# Fitting a nanobody to a greasy surface among acidic residues

How can a binder cover exposed hydrophobic side chains without stranding the charged groups beside them? Our target, a transcriptional regulator from Planctomycetia (possibly a single domain of it), poses this problem. Its helices present phenylalanine, leucine and isoleucine next to glutamate and aspartate, which are costly to bury without polar partners.

Target sequence: MALTREFIETIKDRADKSPAFRIGLLQEAATAFVTGEPELGRILLRDFVKCTIGFEKLANELGAKSPSVKRMLSAKGNPSSNNLAAIIDILQKQEGVTLDVVTQGKPKPKRSLEKV

Starting nanobody: QVQLAESGGGLVQPGGSLRLSCSASGGTSRIRYNGWYRQAPGKQRELVASIITFGEDYTNYADSVKGRFTISRDNVEKRVYLEMNNLKPEDTAVYYCNAQDYFTQYWGQGTQVTVSS

Predicted structure:
């Protein structure tokens, strides 16, 4: 069953009006990739792009074609890790933020140091 | 599978209050949208209130209920509430709890709210 118009339209409206909402959407996308849900991650990035810079500008920055980037971020897309990393980097810079990965619900133990 | 169950409906006089509760069980970790919908006899199902979470919660209300109804969510208890105040006869309907992740939506069975003198 497809998502309701109310859900979809809320995402569009809030992303247009709220940097905090856009950053939350981007964080959720990154989280989806690191928790093994890449289809969700791609869909969230797609929606972020649709509500922000758009596919033409993103594709230009990647050196790719707009239909290709749309396909990469579709539910059935399969972007290379290099393309995915480049997309996320472009979107972070657009928002003026750096995404940082932390462990959930626990202090960081003495392990490899995590930067930004 | 997410399962939703509503409670708290009933008969109330105009000007009264009710609190609807929606319990959720199953794999709820990716639910990002919760909504209350209602359907009166002969009418289409309509959105009453919704809450969406990306970082922070964002709520939305139908114009007819703004200022009277409040949606809230308890993530610990896995419950969504609809606080309904100053109820009017036109609020009479079956109220449905809805939850969505990015792939699937889930519906409860509905609970009747009747506002009548």
């Amino acid at each position: 069953m497809a998502l309701t118009r109310e859900f979809i339209e809320t995402i569009k409206d809030r992303a247009d009006k709220s940097p905090a909402f856009r950053i939350g959407l981007l964080q959720e996308a990154a989280t989806a990739f690191v928790t093994g849900e890449p289809e969700l991650g791609r869909i969230l990035l797609r929606d972020f792009v649709k509500c922000t810079i758009g596919f033409e500008k993103l594709a230009n920055e990647l050196g790719a074609k707009s239909p290709s980037v749309k396909r990469m971020l579709s539910a059935k897309g399969n972007p290379s890790s290099n393309n995915l990393a480049a997309i996320i980097d472009i979107l972070q810079k657009q928002e003026g933020v750096t995404l940082d990965v932390v462990t959930q619900g626990k202090p960081k133990p003495k392990r490899s140091l995590e930067k930004v | 599978q997410v399962q939703l169950a509503e409670s708290g409906g009933g008969l109330v006089q105009p000007g009264g209050s009710l609190r609807l509760s929606c319990s959720a069980s199953g794999g709820t970790s990716r639910i990002r949208y919760n909504g209350w919908y209602r359907q009166a006899p002969g009418k289409q199902r309509e959105l009453v209130a919704s809450i969406i979470t990306f970082g922070e919660d964002y709520t939305n209300y139908a114009d007819s209920v703004k200022g009277r109804f409040t949606i809230s969510r308890d993530n610990v208890e896995k419950r969504v509430y609809l606080e309904m105040n100053n109820l009017k006869p036109e609020d009479t309907a079956v109220y449905y709890c809805n939850a969505q992740d990015y792939f699937t939506q889930y519906w409860g069975q509905g609970t009747q709210v009747t506002v009548s003198s």

Numbering is sequential along each chain, with no antibody numbering scheme. All structures and outcomes here are predictions, and real binding may differ. Edits are always in the nanobody, and each candidate is compared with the parent sequence, the best design so far.

## 1. I52F, F54V and Y102L

With I52F, F54V and Y102L, the candidate ranks far worse. In the parent sequence, CDR2 residues I52 and F54 cover a patch including target F7, I11 and F21. Y102, in CDR3, lies against target F7, I11, L40, I43 and L44 and hydrogen-bonds to D47. The replacements are hydrophobic but differently shaped, and leucine lacks the hydroxyl. No reliable complex emerges, and we cannot single out one edit.

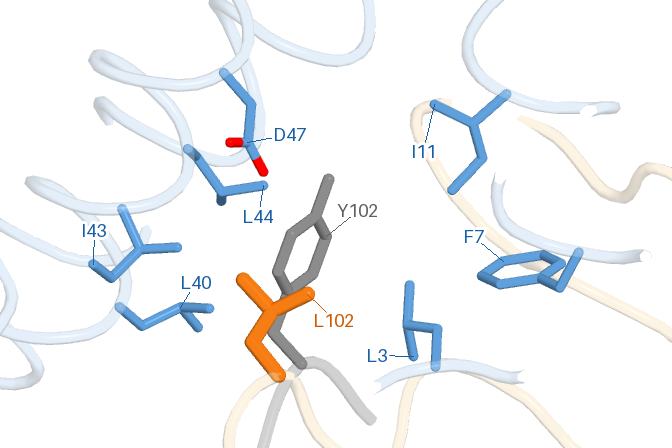
Y102L near target F7, L40 and D47, with the old side chain gray, the new one orange and target residues blue. Only one of the repeated predictions is pictured each time, with dashes for its possible hydrogen bonds; the text follows the consensus of the predictions, so the two can differ.

## 2. Y102L and T104F

Pairing Y102L with T104F is expected to reduce affinity sharply. The CDR3 residue T104 only grazes target M1 and L3, whereas Y102 is extensively engaged. The binding mode again becomes uncertain. Losing the tyrosine is a plausible cause, though the added bulk at 104 could contribute.

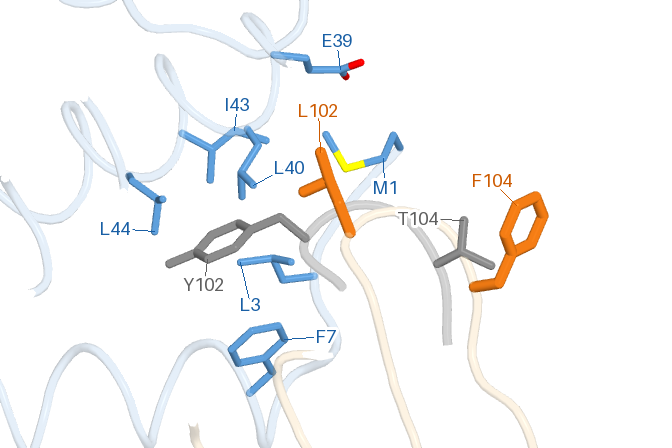
Y102L and T104F with target M1, L3, F7 and L40.

## 3. Q100I, Y102S and F103H

The CDR3 edits Q100I, Y102S and F103H rank worse. Isoleucine cannot reproduce the side-chain hydrogen bonding of Q100 to target T4, and serine lacks the ring of Y102. Histidine is more polar than F103, which rests on target E39, L40 and I43. Any of these could matter, and the candidate has no dependable placement to inspect.

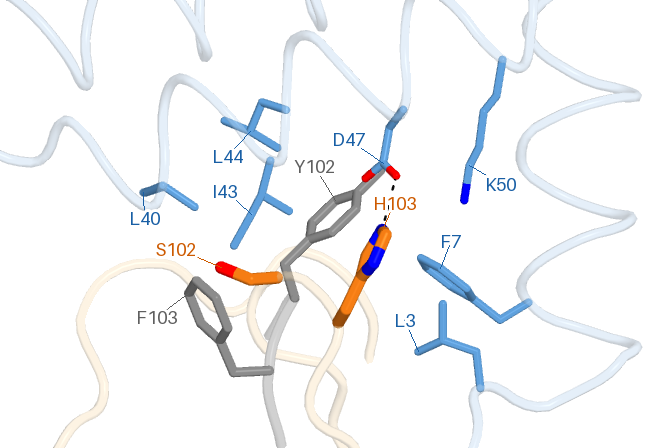
F103H and Y102S beside target L40, I43, L44 and D47.

## 4. Y33W, F54M and Q100E

Together, Y33W, F54M and Q100E are expected to enhance affinity. In CDR1, the larger W33 keeps contact with target E6 and F7 and adds T10. M54 stays on target F21, G24 and L25 but leaves I11 and E28. E100 preserves the hydrogen bonds to target T4, and nanobody N60 gains one to target R14. Broader coverage by tryptophan may help, but the credit is shared. All three edits enter the parent sequence.

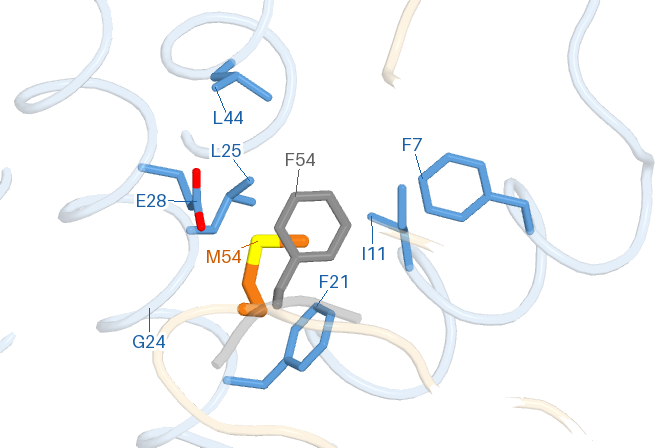
F54M among target I11, F21, G24, L25 and E28.

## 5. W33Y and F103R

Combining W33Y with F103R ranks far worse. The restored tyrosine packs only against target F7. Arginine hardly reaches the surface where F103 covered target L40 and I43, and it forms no salt bridge with nearby E39. Nanobody Q105 also loses its hydrogen bond to target A2. Reduced packing at both edited positions probably underlies the drop.

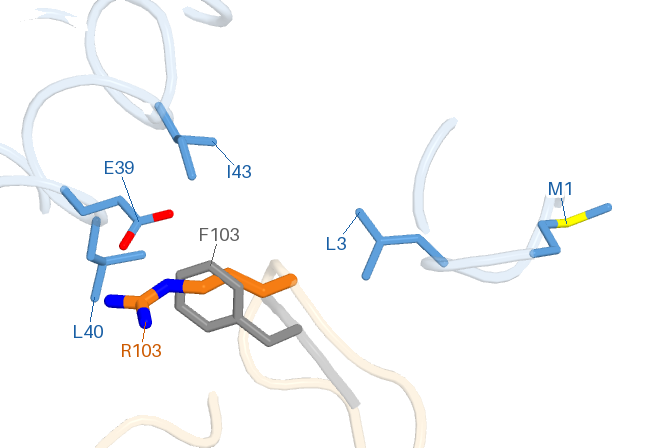
F103R near target E39, L40 and I43.

## 6. R30K

R30K leaves the ranking essentially unchanged. This CDR1 residue keeps its packing and salt bridge with target E37 but loses a hydrogen bond to T35. Either positive side chain seems adequate in this setting, and the parent sequence retains arginine.

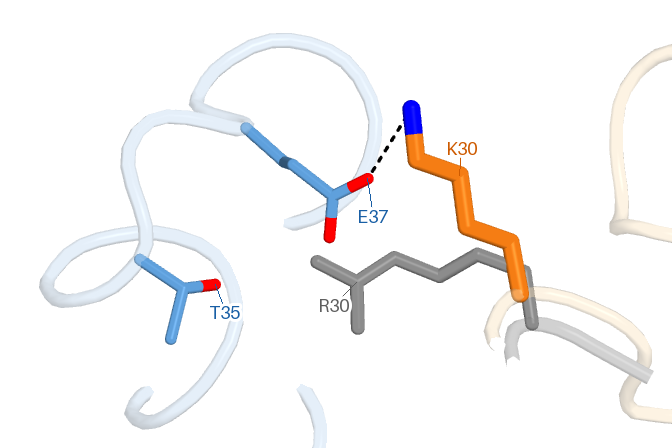
R30K beside target T35 and E37.

## 7. I52V, G55R and D101R

A large loss of affinity is predicted for I52V, G55R and D101R. Valine shortens a side chain that contacts target F7, T10, I11 and F21. The arginines replace residues at the margins: G55 near target E28, and D101 near target L3 and F7. With no trustworthy arrangement predicted, we cannot separate lost packing from crowding or altered loop shape.

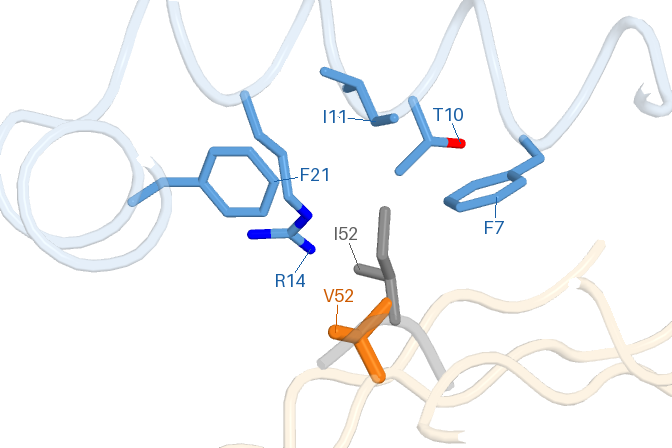
I52V overlaid on the parent's pose, with target F7, T10, I11 and F21.

## 8. F103G

On its own, F103G ranks far worse, and the complex becomes poorly defined. Glycine removes the ring covering target L40 and I43 and makes the backbone more flexible. This single edit shows that position 103 matters, probably through packing, support of the loop, or both.

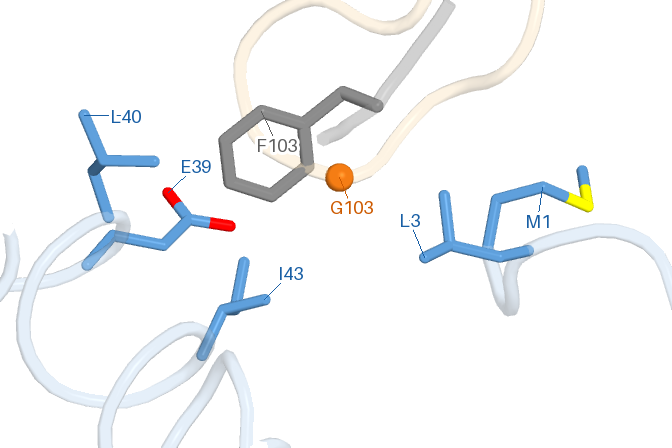
F103G facing target E39, L40 and I43.

## 9. R32F and F103Y

The candidate carrying R32F and F103Y ranks better. In CDR1, F32 gives up a salt bridge to target E28 but still packs there and adds F7 and L40. Y103 shifts from target I43 toward E39 and hydrogen-bonds to the backbone of L40. Nanobody Q105 engages target A2 and T4 more fully, while R30 loses packing on target E37 and N60 loses its bond to target R14. The gains apparently outweigh the losses, and both edits are carried forward.

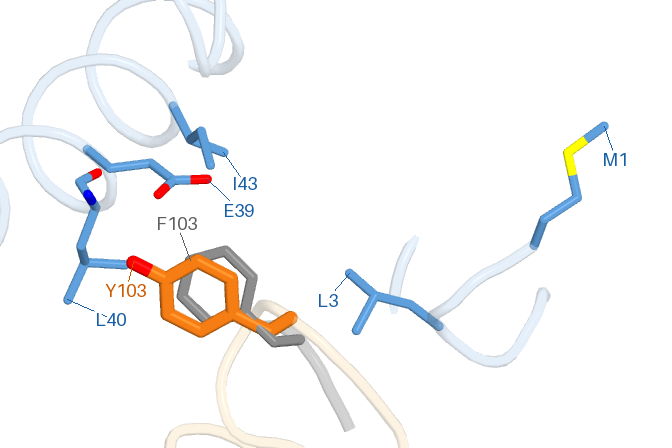
F103Y alongside target E39, L40 and I43.

## 10. R30K

In this parent sequence, R30K is expected to enhance affinity. Arginine bridges target E28 and E37, whereas lysine pairs with E28 alone, and nanobody M54 gains contact with target I11. Lysine may suit the acid that R32 used to pair with, though the contacts do not fully explain the gain. An edit's effect can depend on its neighbours, and this time K30 is kept.

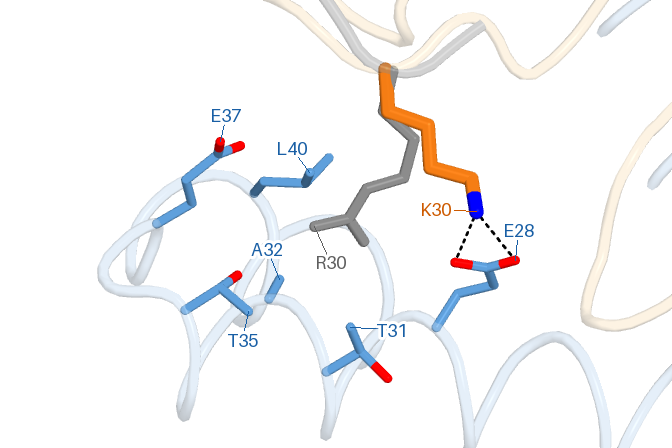
R30K with target E28, E37 and L40.

## 11. E100T

E100T ranks worse. Glutamate packs against target L3, T4 and F7 and hydrogen-bonds to both the backbone and side chain of T4. Threonine retains only the F7 contact, presumably because it is too short. Nanobody F32, M54 and Q105 also lose packing, suggesting that position 100 helps seat the wider interface.

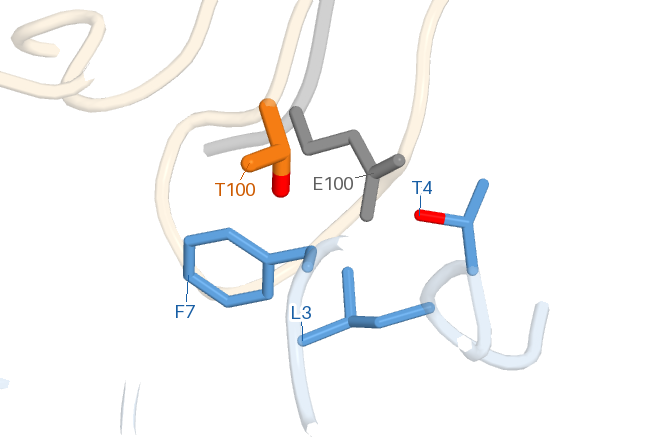
E100T next to target L3, T4 and F7.

## 12. Q105K

Predicted affinity holds about steady with Q105K. At this end of CDR3, hydrogen bonds to target A2 and packing on T4 give way to packing on A2, while nanobody T104 picks up target M1. The new contacts may compensate, or the old bonds may contribute little. Q105 stays in the parent sequence.

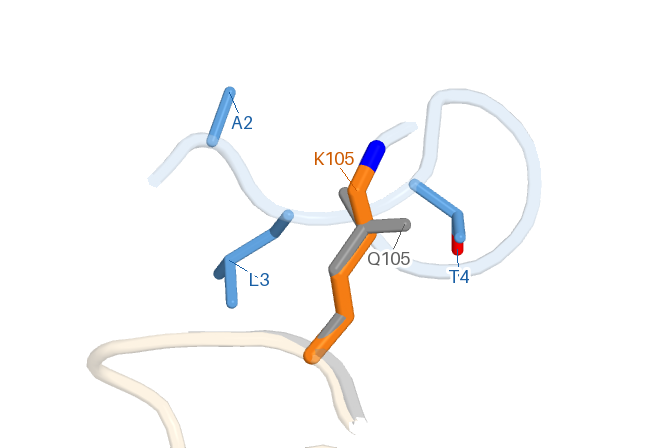
Q105K beside target A2, L3 and T4.

## 13. K30N

K30N is expected to reduce affinity greatly. Short, neutral asparagine cannot replace the salt bridge to target E28, and the nanobody no longer has a clear position on the target. Since arginine and lysine both support a complex, we infer that position 30 needs positive charge, reach, or both.

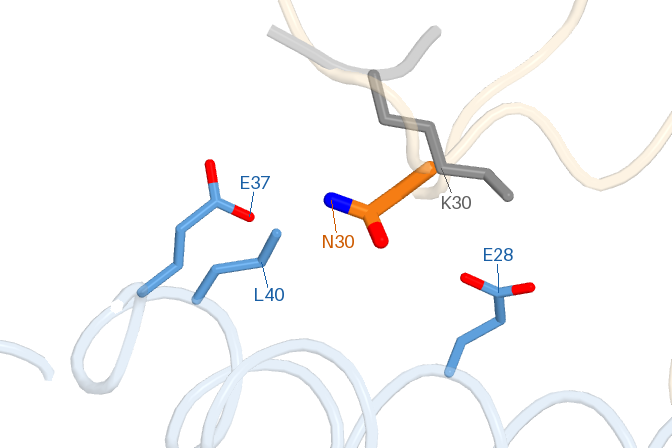
K30N near target E28, E37 and L40.

## 14. T104D

The ranking barely moves with T104D. Aspartate, like threonine, only brushes target A2 and L3, so its charge probably remains exposed to water. The edit is not carried forward.

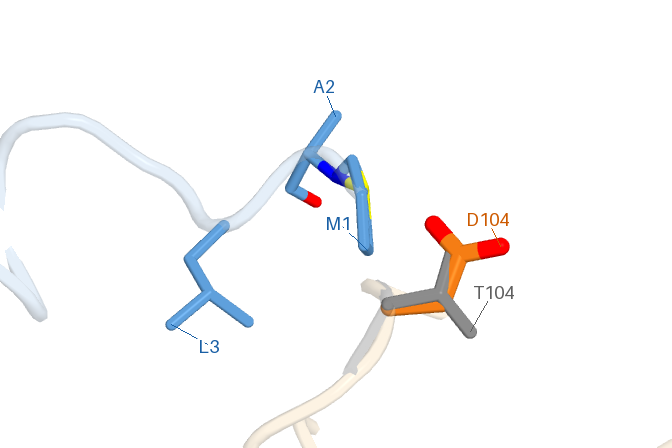
T104D with target M1, A2 and L3.

## 15. F32V, Y103F and T104A

F32V, Y103F and T104A together rank far worse. V32 keeps target F7 but loses E28 and L40. F103 adds packing on target M1 and I43 but forfeits the hydrogen bond to L40, and A104 remains peripheral. Nanobody M54 also leaves target I11. The smaller side chain at 32 and the missing hydroxyl at 103 are both plausible causes.

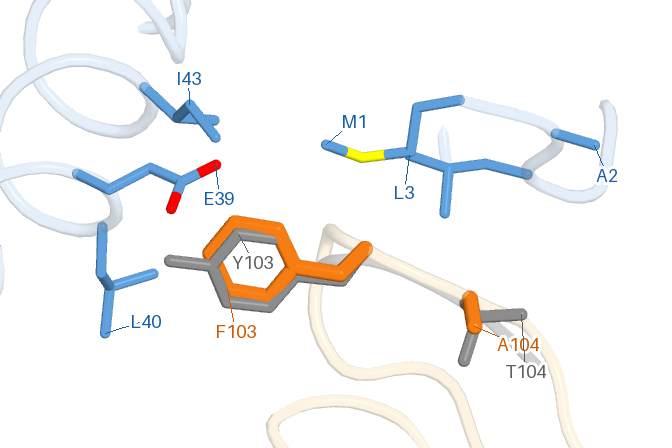
Y103F and T104A near target M1, L3, E39, L40 and I43.

## 16. G55S and Y103W

For G55S with Y103W, the expected drop in affinity is large. G55 bonds to target E28 through its backbone, in a conformation that serine might disturb. Tryptophan is bulkier than Y103 and lacks its hydroxyl for bonding to target L40. The predicted complex is too uncertain to distinguish these explanations.

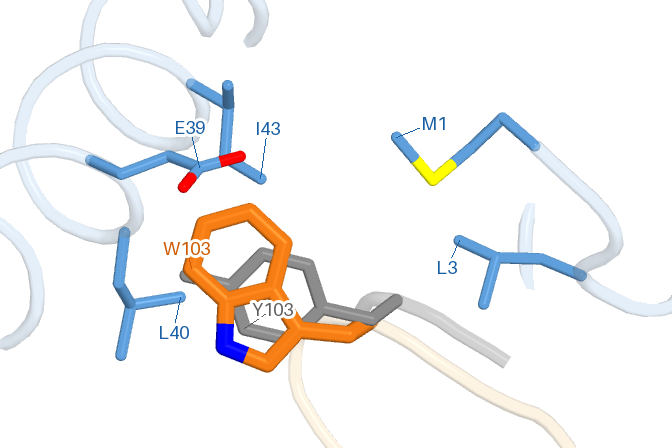
Y103W superimposed on the parent's pose, with target E39, L40 and I43.

## 17. Y102E and Y103N

Introducing Y102E and Y103N gives a far worse ranking and no convincing complex. Both rings covering the region around target L40 disappear. Glutamate also puts negative charge where tyrosine bonded to target D47, so repulsion may compound the lost packing.

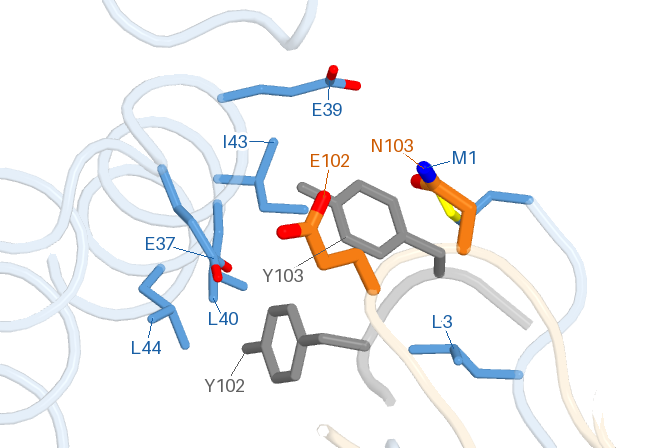
Y102E and Y103N laid over the parent's pose, near target E39, L40, I43 and L44.

## 18. Y58F and Y102N

The pair Y58F and Y102N ranks far worse. In CDR2, phenylalanine preserves the ring that lies against target R14 and F21. Asparagine at 102 can hydrogen-bond but offers little to the hydrophobic surface around target F7 and L44. That makes Y102N the likelier cause, although the edits are not separated and the binding mode is unresolved.

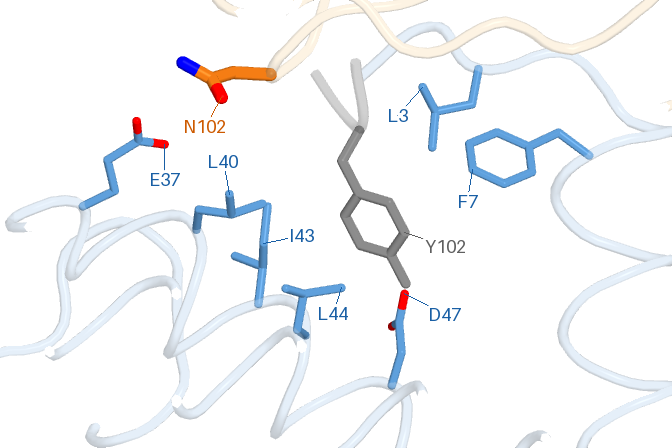
Y102N placed on the parent's pose, with target F7, L40, L44 and D47.

## 19. Y102D and Y103H

Affinity is predicted to fall steeply with Y102D and Y103H. Aspartate brings a short, charged side chain to a mostly hydrophobic site bordered by target D47. Histidine keeps a ring near target L40, but a smaller, more polar one. Both plausibly fit poorly, and no settled arrangement emerges.

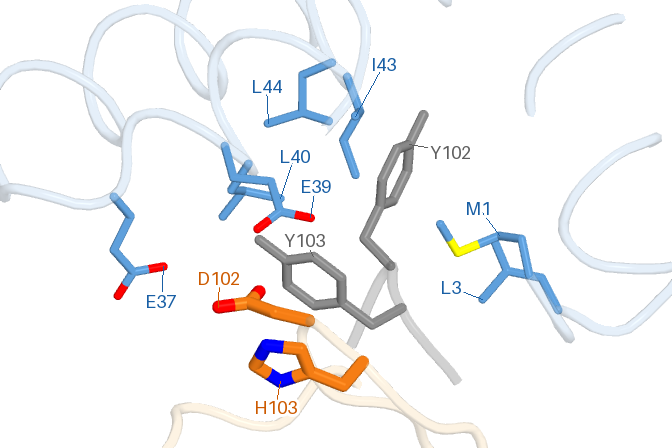
Y102D and Y103H overlaid on the parent's pose, beside target E39, L40, I43 and L44.

## What this target wants from a binder

The best design is candidate 10, which carries R30K, R32F, Y33W, F54M, Q100E and F103Y. It ranks far better than the start, and its interface is predicted with confidence.

Final nanobody: QVQLAESGGGLVQPGGSLRLSCSASGGTSKIFWNGWYRQAPGKQRELVASIITMGEDYTNYADSVKGRFTISRDNVEKRVYLEMNNLKPEDTAVYYCNAEDYYTQYWGQGTQVTVSS

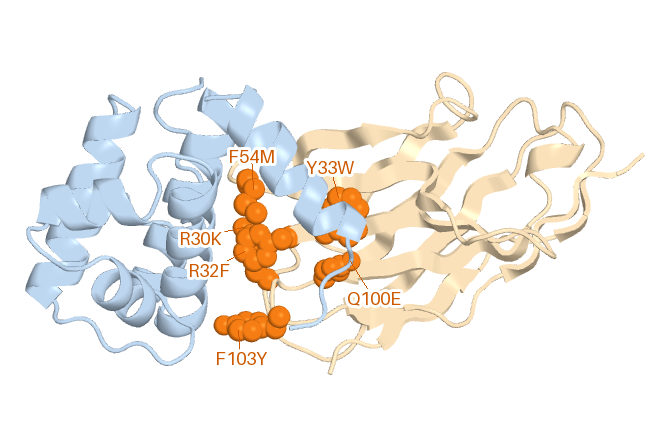
The final complex, with the target pale blue, the nanobody pale orange and side chains that differ from the start as orange spheres.

The predictions favor broad coverage of the target's hydrophobic centre. Nanobody F32, W33, I52 and Y102 gather around target F7, while I52, M54 and Y58 cover target F21. Tyrosine suits 102 and 103, pairing a ring with a hydrogen bond to target D47 or the L40 backbone. Every candidate replacing Y102 ranks worse, although each also carries other edits.

At the edges, the predictions favor lysine at 30 for target E28, alongside F32, and a long hydrogen-bonding side chain at 100, glutamate or glutamine, for target T4. Positions 104 and 105 each tolerate a charged replacement.

The clearest edits to avoid are removing the side chain at 103, placing a short neutral residue at 30, and shortening 100 to threonine. Evidence from combined edits also argues against small or charged residues at 102 and 103, shrinking F32, and disturbing I52 or G55.